# A minibinder against a DUF4440 domain-containing protein

Our target was a bacterial DUF4440 domain-containing protein.

Target sequence: MKKIILLFTVVLGIAAGTHAQTKDEADVAAAVEKMRLAMISANKADLENIASDNLTYGHSSGKLQNKAEFVDAFISKASVFVTITLTDQTIKITGTTAIVRHKLNAETADGGKPGTVNLGIMLVFVKQHGAWKLLARQAYKLPV

Starting minibinder: MSREELIDMLAELTYEFVKKYGDDEEKMMAVAAVAEKKEQTDFYAVLQRIKNGDEDKETKLTILRIFLKRMSSEKLEELAEVLEELMS

Predicted structure:
Amino acid sequence: MKKIILLFTVVLGIAAGTHAQTKDEADVAAAVEKMRLAMISANKADLENIASDNLTYGHSSGKLQNKAEFVDAFISKASVFVTITLTDQTIKITGTTAIVRHKLNAETADGGKPGTVNLGIMLVFVKQHGAWKLLARQAYKLPV
Amino acid sequence: MSREELIDMLAELTYEFVKKYGDDEEKMMAVAAVAEKKEQTDFYAVLQRIKNGDEDKETKLTILRIFLKRMSSEKLEELAEVLEELMS
């Protein structure tokens, strides 16, 4: 009679395939998602919360904005994002600095006129008082 | 009703819903929950823009039509039912 060899089976079933992501990588990815949603909602407080006071925000045209100008572009309705899809995202952490790259596809309604944009994006985040803040953004045209 | 006509009707109905009930967070979340799970937070962000934005009505309807075009016909029908219930 088989004695109950009870479940001596060590569960090797951490089969979750969980990628061990650093806490900093996860926090930066969450900051990117907060920025994406804030750009859609155009909520002033949310836009201000994601940005460092020293933000430089670069457009593919070569135009540069500081934090106040970045926020004002959404409040003034110059920029209306309805959908934002981010692909090919990479995050590189060095100490308290993070470089994020992704491609951005968006459906827009600037001035009530439907449009689309497709851009390459580079973001620089810095960790300030336990929170990752956007220090720089540069958009650039993707190669043809 | 064609899909395009349904989207136009639902954009108008969603606009009126937000205008009347936009301060009711539970109802706003219930409407956003009609979207596919991966897009529910996006729909909520769009509804917040409709609630708080200074755009004129035609621009807000355009914003809503752009988002609703991403939804399946089944989800659009569900949206109609949810809006009718919440506005009754």

Every structure and outcome here came from computer prediction, and none was confirmed by experiment.

## The binder's helices 3 and 4

We began with I66K. Grafting it onto the starting design was predicted to loosen its grip on the target greatly. Ile66, on the binder's helix 4, had rested against the target's Val82, Glu107 and Pro114. Lysine kept those neighbours, adding a salt bridge to Glu107 and a hydrogen bond to the backbone of Gly115, but the binder's Thr62 lost Pro114 and its Ile63 lost Val82. New polar bonds apparently could not pay for disturbed hydrophobic packing.

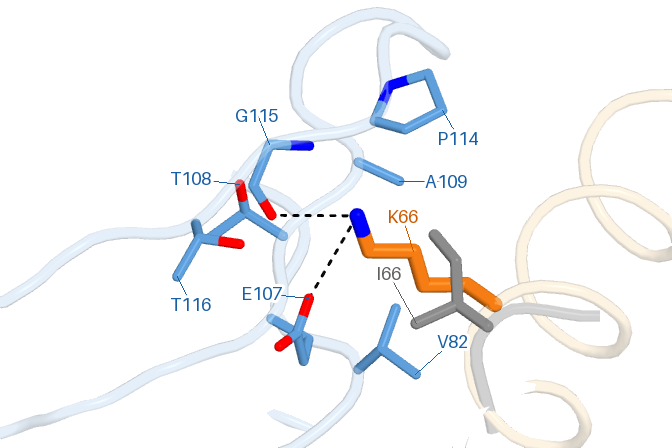
I66K beside the target's Val82, Glu107, Pro114 and Gly115, with the old side chain in gray, the new one in orange and target residues in blue. Only one of the repeated predictions is pictured each time, with dashes for its possible hydrogen bonds; the discussion ignores those that don't recur across predictions.

The computed binding call for V46A was a large loss. Val46, on helix 3, had only grazed the target's Ile40 and Val82, yet with alanine the binder could not be placed with any confidence. Such light contacts hardly explained that, though valine may have supported the packing around it.

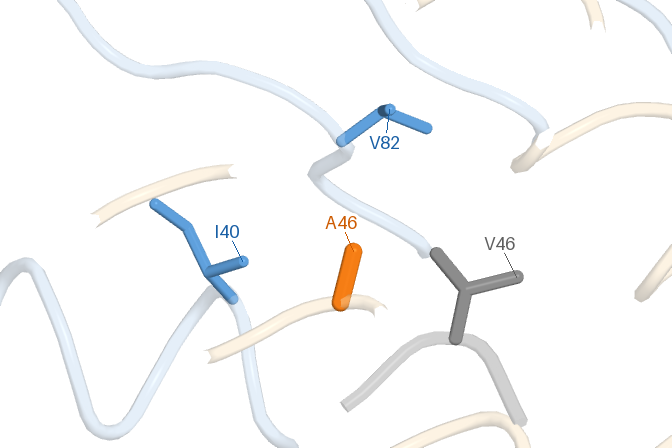
V46A with the target's Ile40 and Val82.

With D42I, the binder was predicted to bind less tightly. Asp42, on helix 3, had formed a salt bridge with the target's Arg36, while lying near the like-charged Glu33. Isoleucine removed that repulsion and lay against Arg36, Ile40 and Thr83, but gave up the salt bridge, which seems to have been worth more.

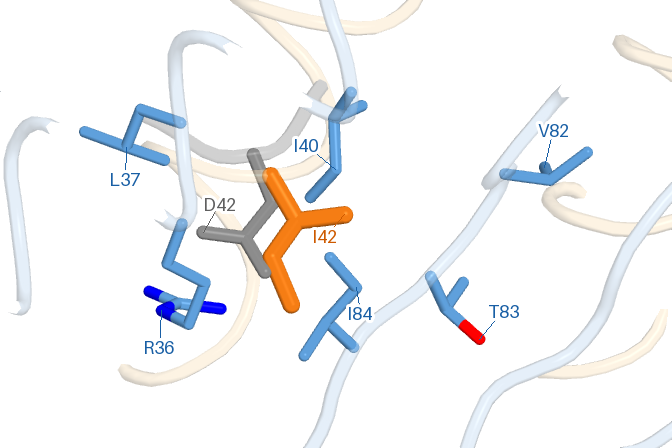
D42I among the target's Arg36, Ile40 and Thr83.

The variant with A45R/R70K came out as a far weaker predicted hit than the running best. On helix 3, Ala45 had sat against the target's Ile40; arginine reached instead to Leu37 and Ser41 and paired with the target's Asp46. On helix 4, Lys70 kept Arg70's contact with the target's Thr83 but lost its salt bridge to Glu107. Either replacement could have done the damage.

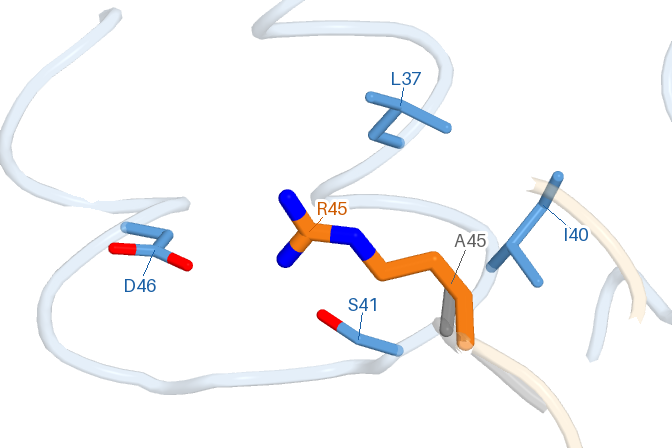
A45R with the target's Leu37, Ile40, Ser41 and Asp46.

Grafting F67Q onto the running best weakened its modelled grip. The ring of Phe67, on helix 4, had leaned on the target's Thr83, whereas glutamine only brushed Val82 and Thr83. This stretch of strand probably suited a broad, nonpolar partner better.

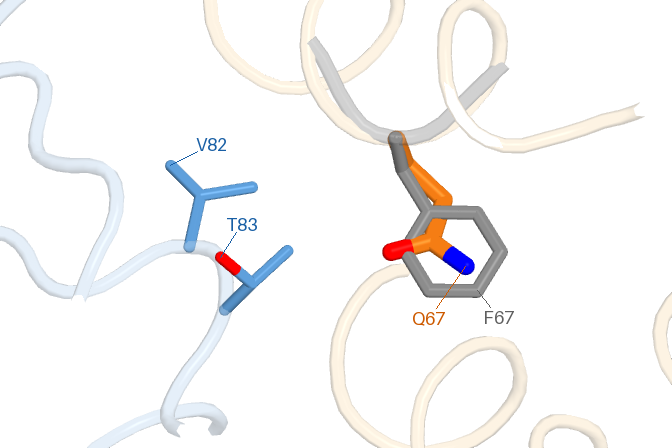
F67Q facing the target's Val82 and Thr83.

For Q48E/T62I, the predicted call was essentially no change. Gln48, on helix 3, had skimmed the target's Ser41; glutamate made fuller contact but brought a negative charge near the target's Asp46. On helix 4, isoleucine met the target's Pro114 just as threonine had. The effects may have been small or may have cancelled, and neither replacement was kept.

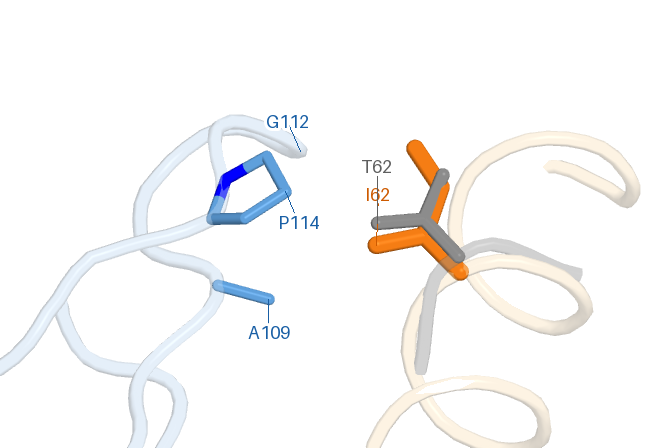
T62I near the target's Ala109, Gly112 and Pro114.

With R49L/T62Q, the binder appeared in the prediction to bind far less tightly. Arg49, on helix 3, had hydrogen-bonded to the backbone of the target's Ile40 and lain along Ser41 and Val80. Now the whole binder sat differently, with Leu49 against the target's Thr94, Thr97 and Ile99, and Gln62 against Met122 instead of Pro114. Leucine's side chain cannot donate a hydrogen bond, so an anchor may have gone, although Gln62 could also have contributed.

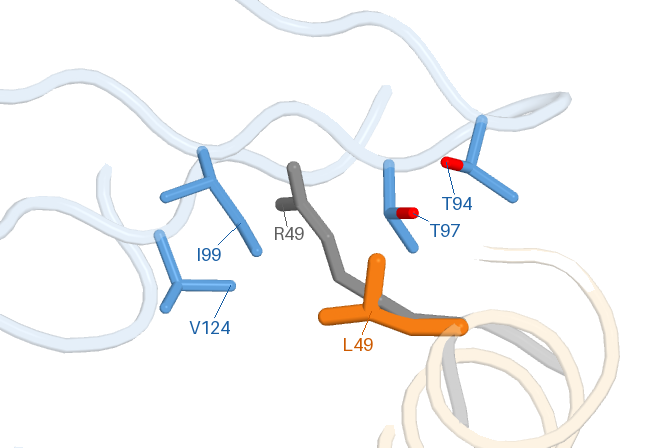
R49L with the target's Thr94, Thr97 and Ile99, the old binder superimposed on the new pose.

## The interface rim and the scaffold behind it

The variant with T41Q was a stronger predicted hit and became the running best. Threonine and glutamine, on helix 3, both touched the target's Leu37, so the contacts left the gain unexplained. Glutamine generally suits a helix better than threonine does, which may have helped.

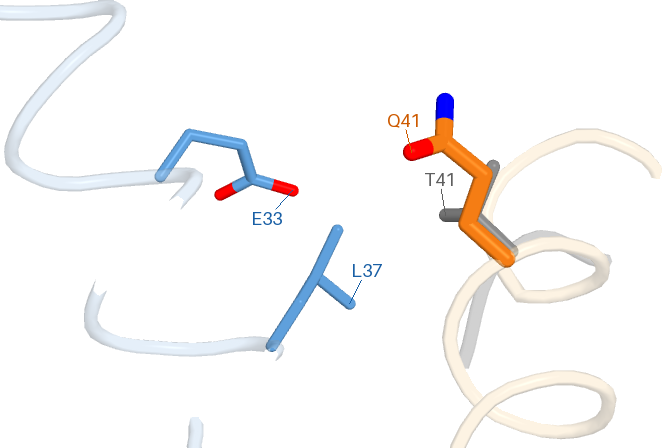
T41Q beside the target's Glu33 and Leu37.

Grafting M29V onto this new running best left its computed grip about the same. Neither methionine nor valine, on helix 2, made a lasting contact with the target, which fitted the lack of effect. Met29 stayed.

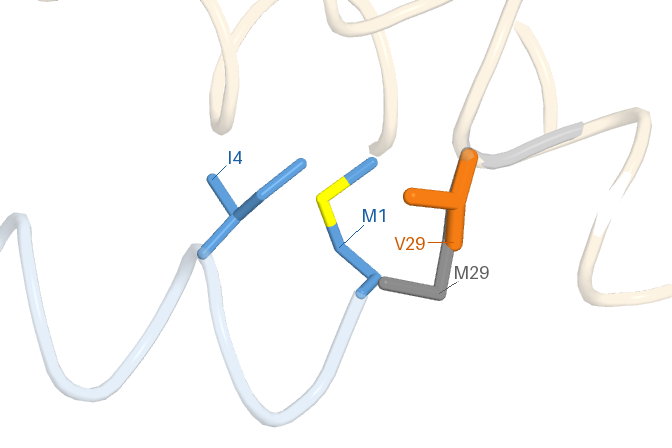
M29V with the target's Met1 and Ile4, the old binder overlaid on the new pose.

The modelled binding call for Q48L/E84K was a loss. Leu48 grazed the target's Ser41 much as glutamine had, and the binder's position 84, on helix 5, had no regular target partner with either charge. The contacts offered no explanation, and we could not tell which replacement was responsible.

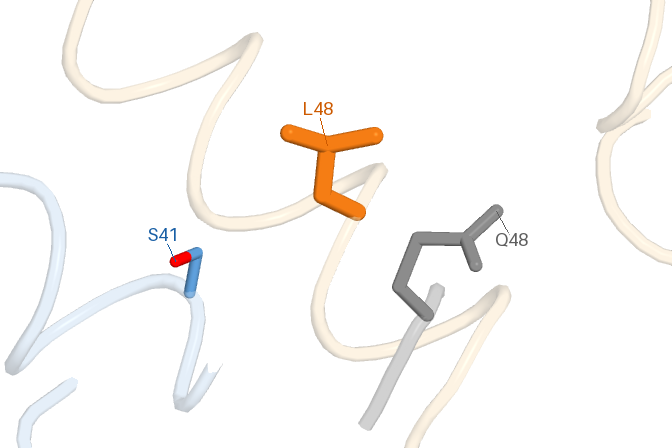
Q48L next to the target's Ser41.

## Around the target's Val80 and Lys77

With L6M/I63Y, the binder was predicted to bind more tightly, and both replacements joined T41Q in the running best. Position 6, on helix 1, stayed out of the interface. On helix 4, Ile63 had touched the target's Val80 and Val82, and the larger tyrosine kept both while reaching Ala109.

The neighbours adjusted too. The binder's Asp42 gained contact with Ile40 and a hydrogen bond to the backbone of Ile84, and its Val46 settled against Val82. Meanwhile its Arg49 lost a hydrogen bond to the backbone of Phe74, and its Thr59 left Gly112. A ring covering more hydrophobic surface was a plausible explanation, but neither replacement was tested alone.

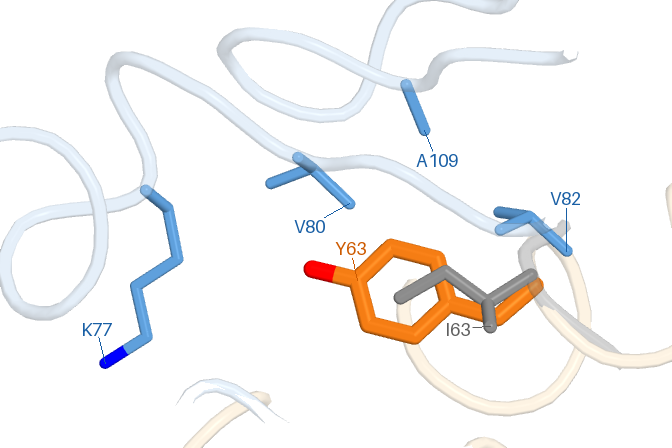
I63Y with the target's Lys77, Val80, Val82 and Ala109.

The variant with R49D/Y63D was a far weaker predicted hit, and no reliable binding arrangement emerged. Arg49 and Tyr63 had both covered the target's Val80, with the arginine also bonded to the backbone of Ile40. Short, negatively charged aspartates were presumably unable to supply that hydrogen bond and costly to bury against nonpolar residues, though their separate effects were unknown.

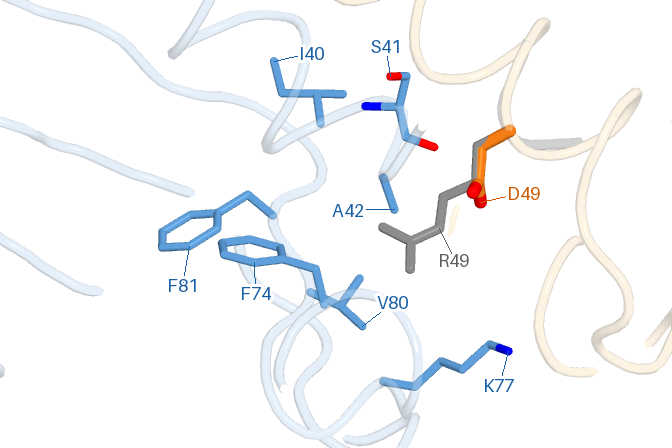
R49D near the target's Ile40, Ser41 and Val80, the variant superimposed on the earlier design's pose.

Grafting K38E/T62V onto the running best left its predicted grip much as it was, and neither replacement was carried forward. The binder's loop position 38 had no consistent target contact before or after. Val62 met the target's Pro114, as threonine and isoleucine had, suggesting that a branched side chain served here with or without a hydroxyl.

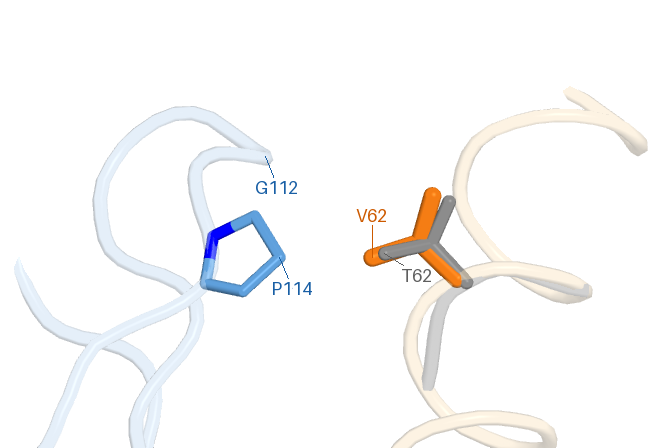
T62V beside the target's Gly112 and Pro114.

For E55K, the computed call was a large loss. Glu55, in the loop between helices 3 and 4, had lain against the target's Lys77. Lysine held no stable contact with the target, and although the binder's Arg49 regained its hydrogen bond to the backbone of Phe74, that did not compensate. A positive charge was probably unwelcome so near Lys77.

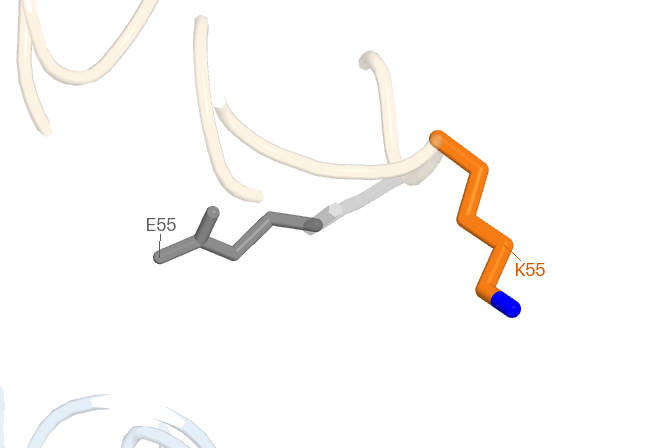
E55K with the old binder overlaid on the new pose and no target residue near enough to be drawn.

## Helix packing, at the interface and away from it

With A45V/I66P, the binder appeared in the model to bind much less tightly. Val45 kept alanine's contacts with the target's Ile40 and Ser41, while Pro66 kept Val82 and Glu107 but lost Pro114. The binder's Val46 also came away from Val82, and its Arg49 from Ser41 and Val80. Proline may have distorted helix 4, or valine may have crowded helix 3 away from the target; this variant could not distinguish the two.

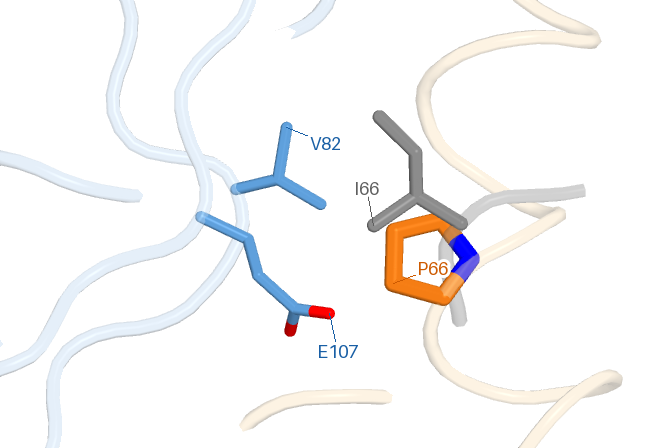
I66P with the target's Val82 and Glu107, the old binder superimposed on the new pose.

The variant with M29V, now on the background containing L6M/I63Y, was a predicted hit comparable to the running best. Methionine had had no steady partner, whereas valine this time touched the target's Ile4. That contact, outside the main site, brought no evident benefit, and Met29 was retained.

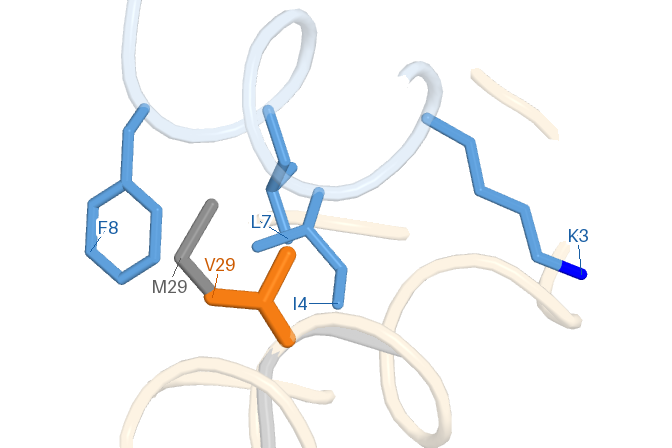
M29V near the target's Lys3, Ile4, Leu7 and Phe8, the old binder overlaid on the new pose.

## What this target wants from a binder

The best design overall carried L6M/T41Q/I63Y. It was predicted to bind far better than the starting design, with a confidently modelled interface.

Final sequence: MSREEMIDMLAELTYEFVKKYGDDEEKMMAVAAVAEKKEQQDFYAVLQRIKNGDEDKETKLTYLRIFLKRMSSEKLEELAEVLEELMS

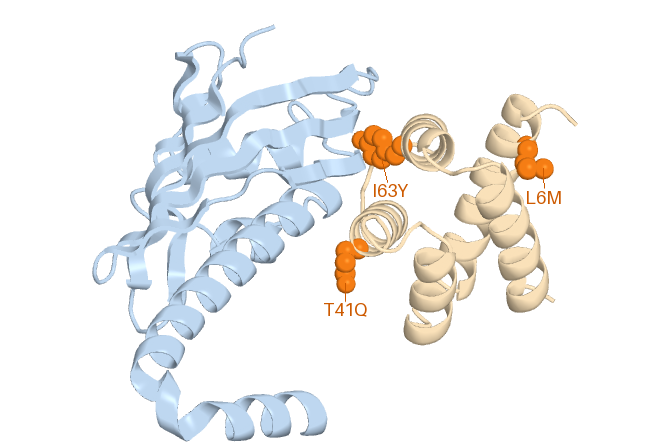
The final complex, with the target in pale blue, the binder in pale orange and the side chains that differ from the start as orange spheres.

The predictions favored a nonpolar centre over the target's Ile40, Val80, Val82, Thr83, Ala109 and Pro114. On the binder, that meant valine at 46, isoleucine at 66, phenylalanine at 67 and, with Met6 as its companion, tyrosine at 63. Small alanine at 45 also belonged here, though larger residues were tried only in pairs.

Around that centre, they favored matched polar partners: the binder's Asp42 for the target's Arg36, and an acidic loop, Asp54 and Glu55, for Lys77. On evidence from paired replacements, they also favored keeping Arg49 for the backbone of Ile40 and Arg70 for Glu107. Glutamine was preferred to threonine at 41, while 29, 38 and 62 tolerated some variation.

What the predictions disfavored was shrinking Val46, putting charged or polar residues at 66 or 67, removing the acid at 42 and reversing the charge at 55. Proline within helix 4 and aspartates at 49 and 63 also looked risky. Above all, a new salt bridge was no guarantee of a predicted gain when existing contacts were lost along the way.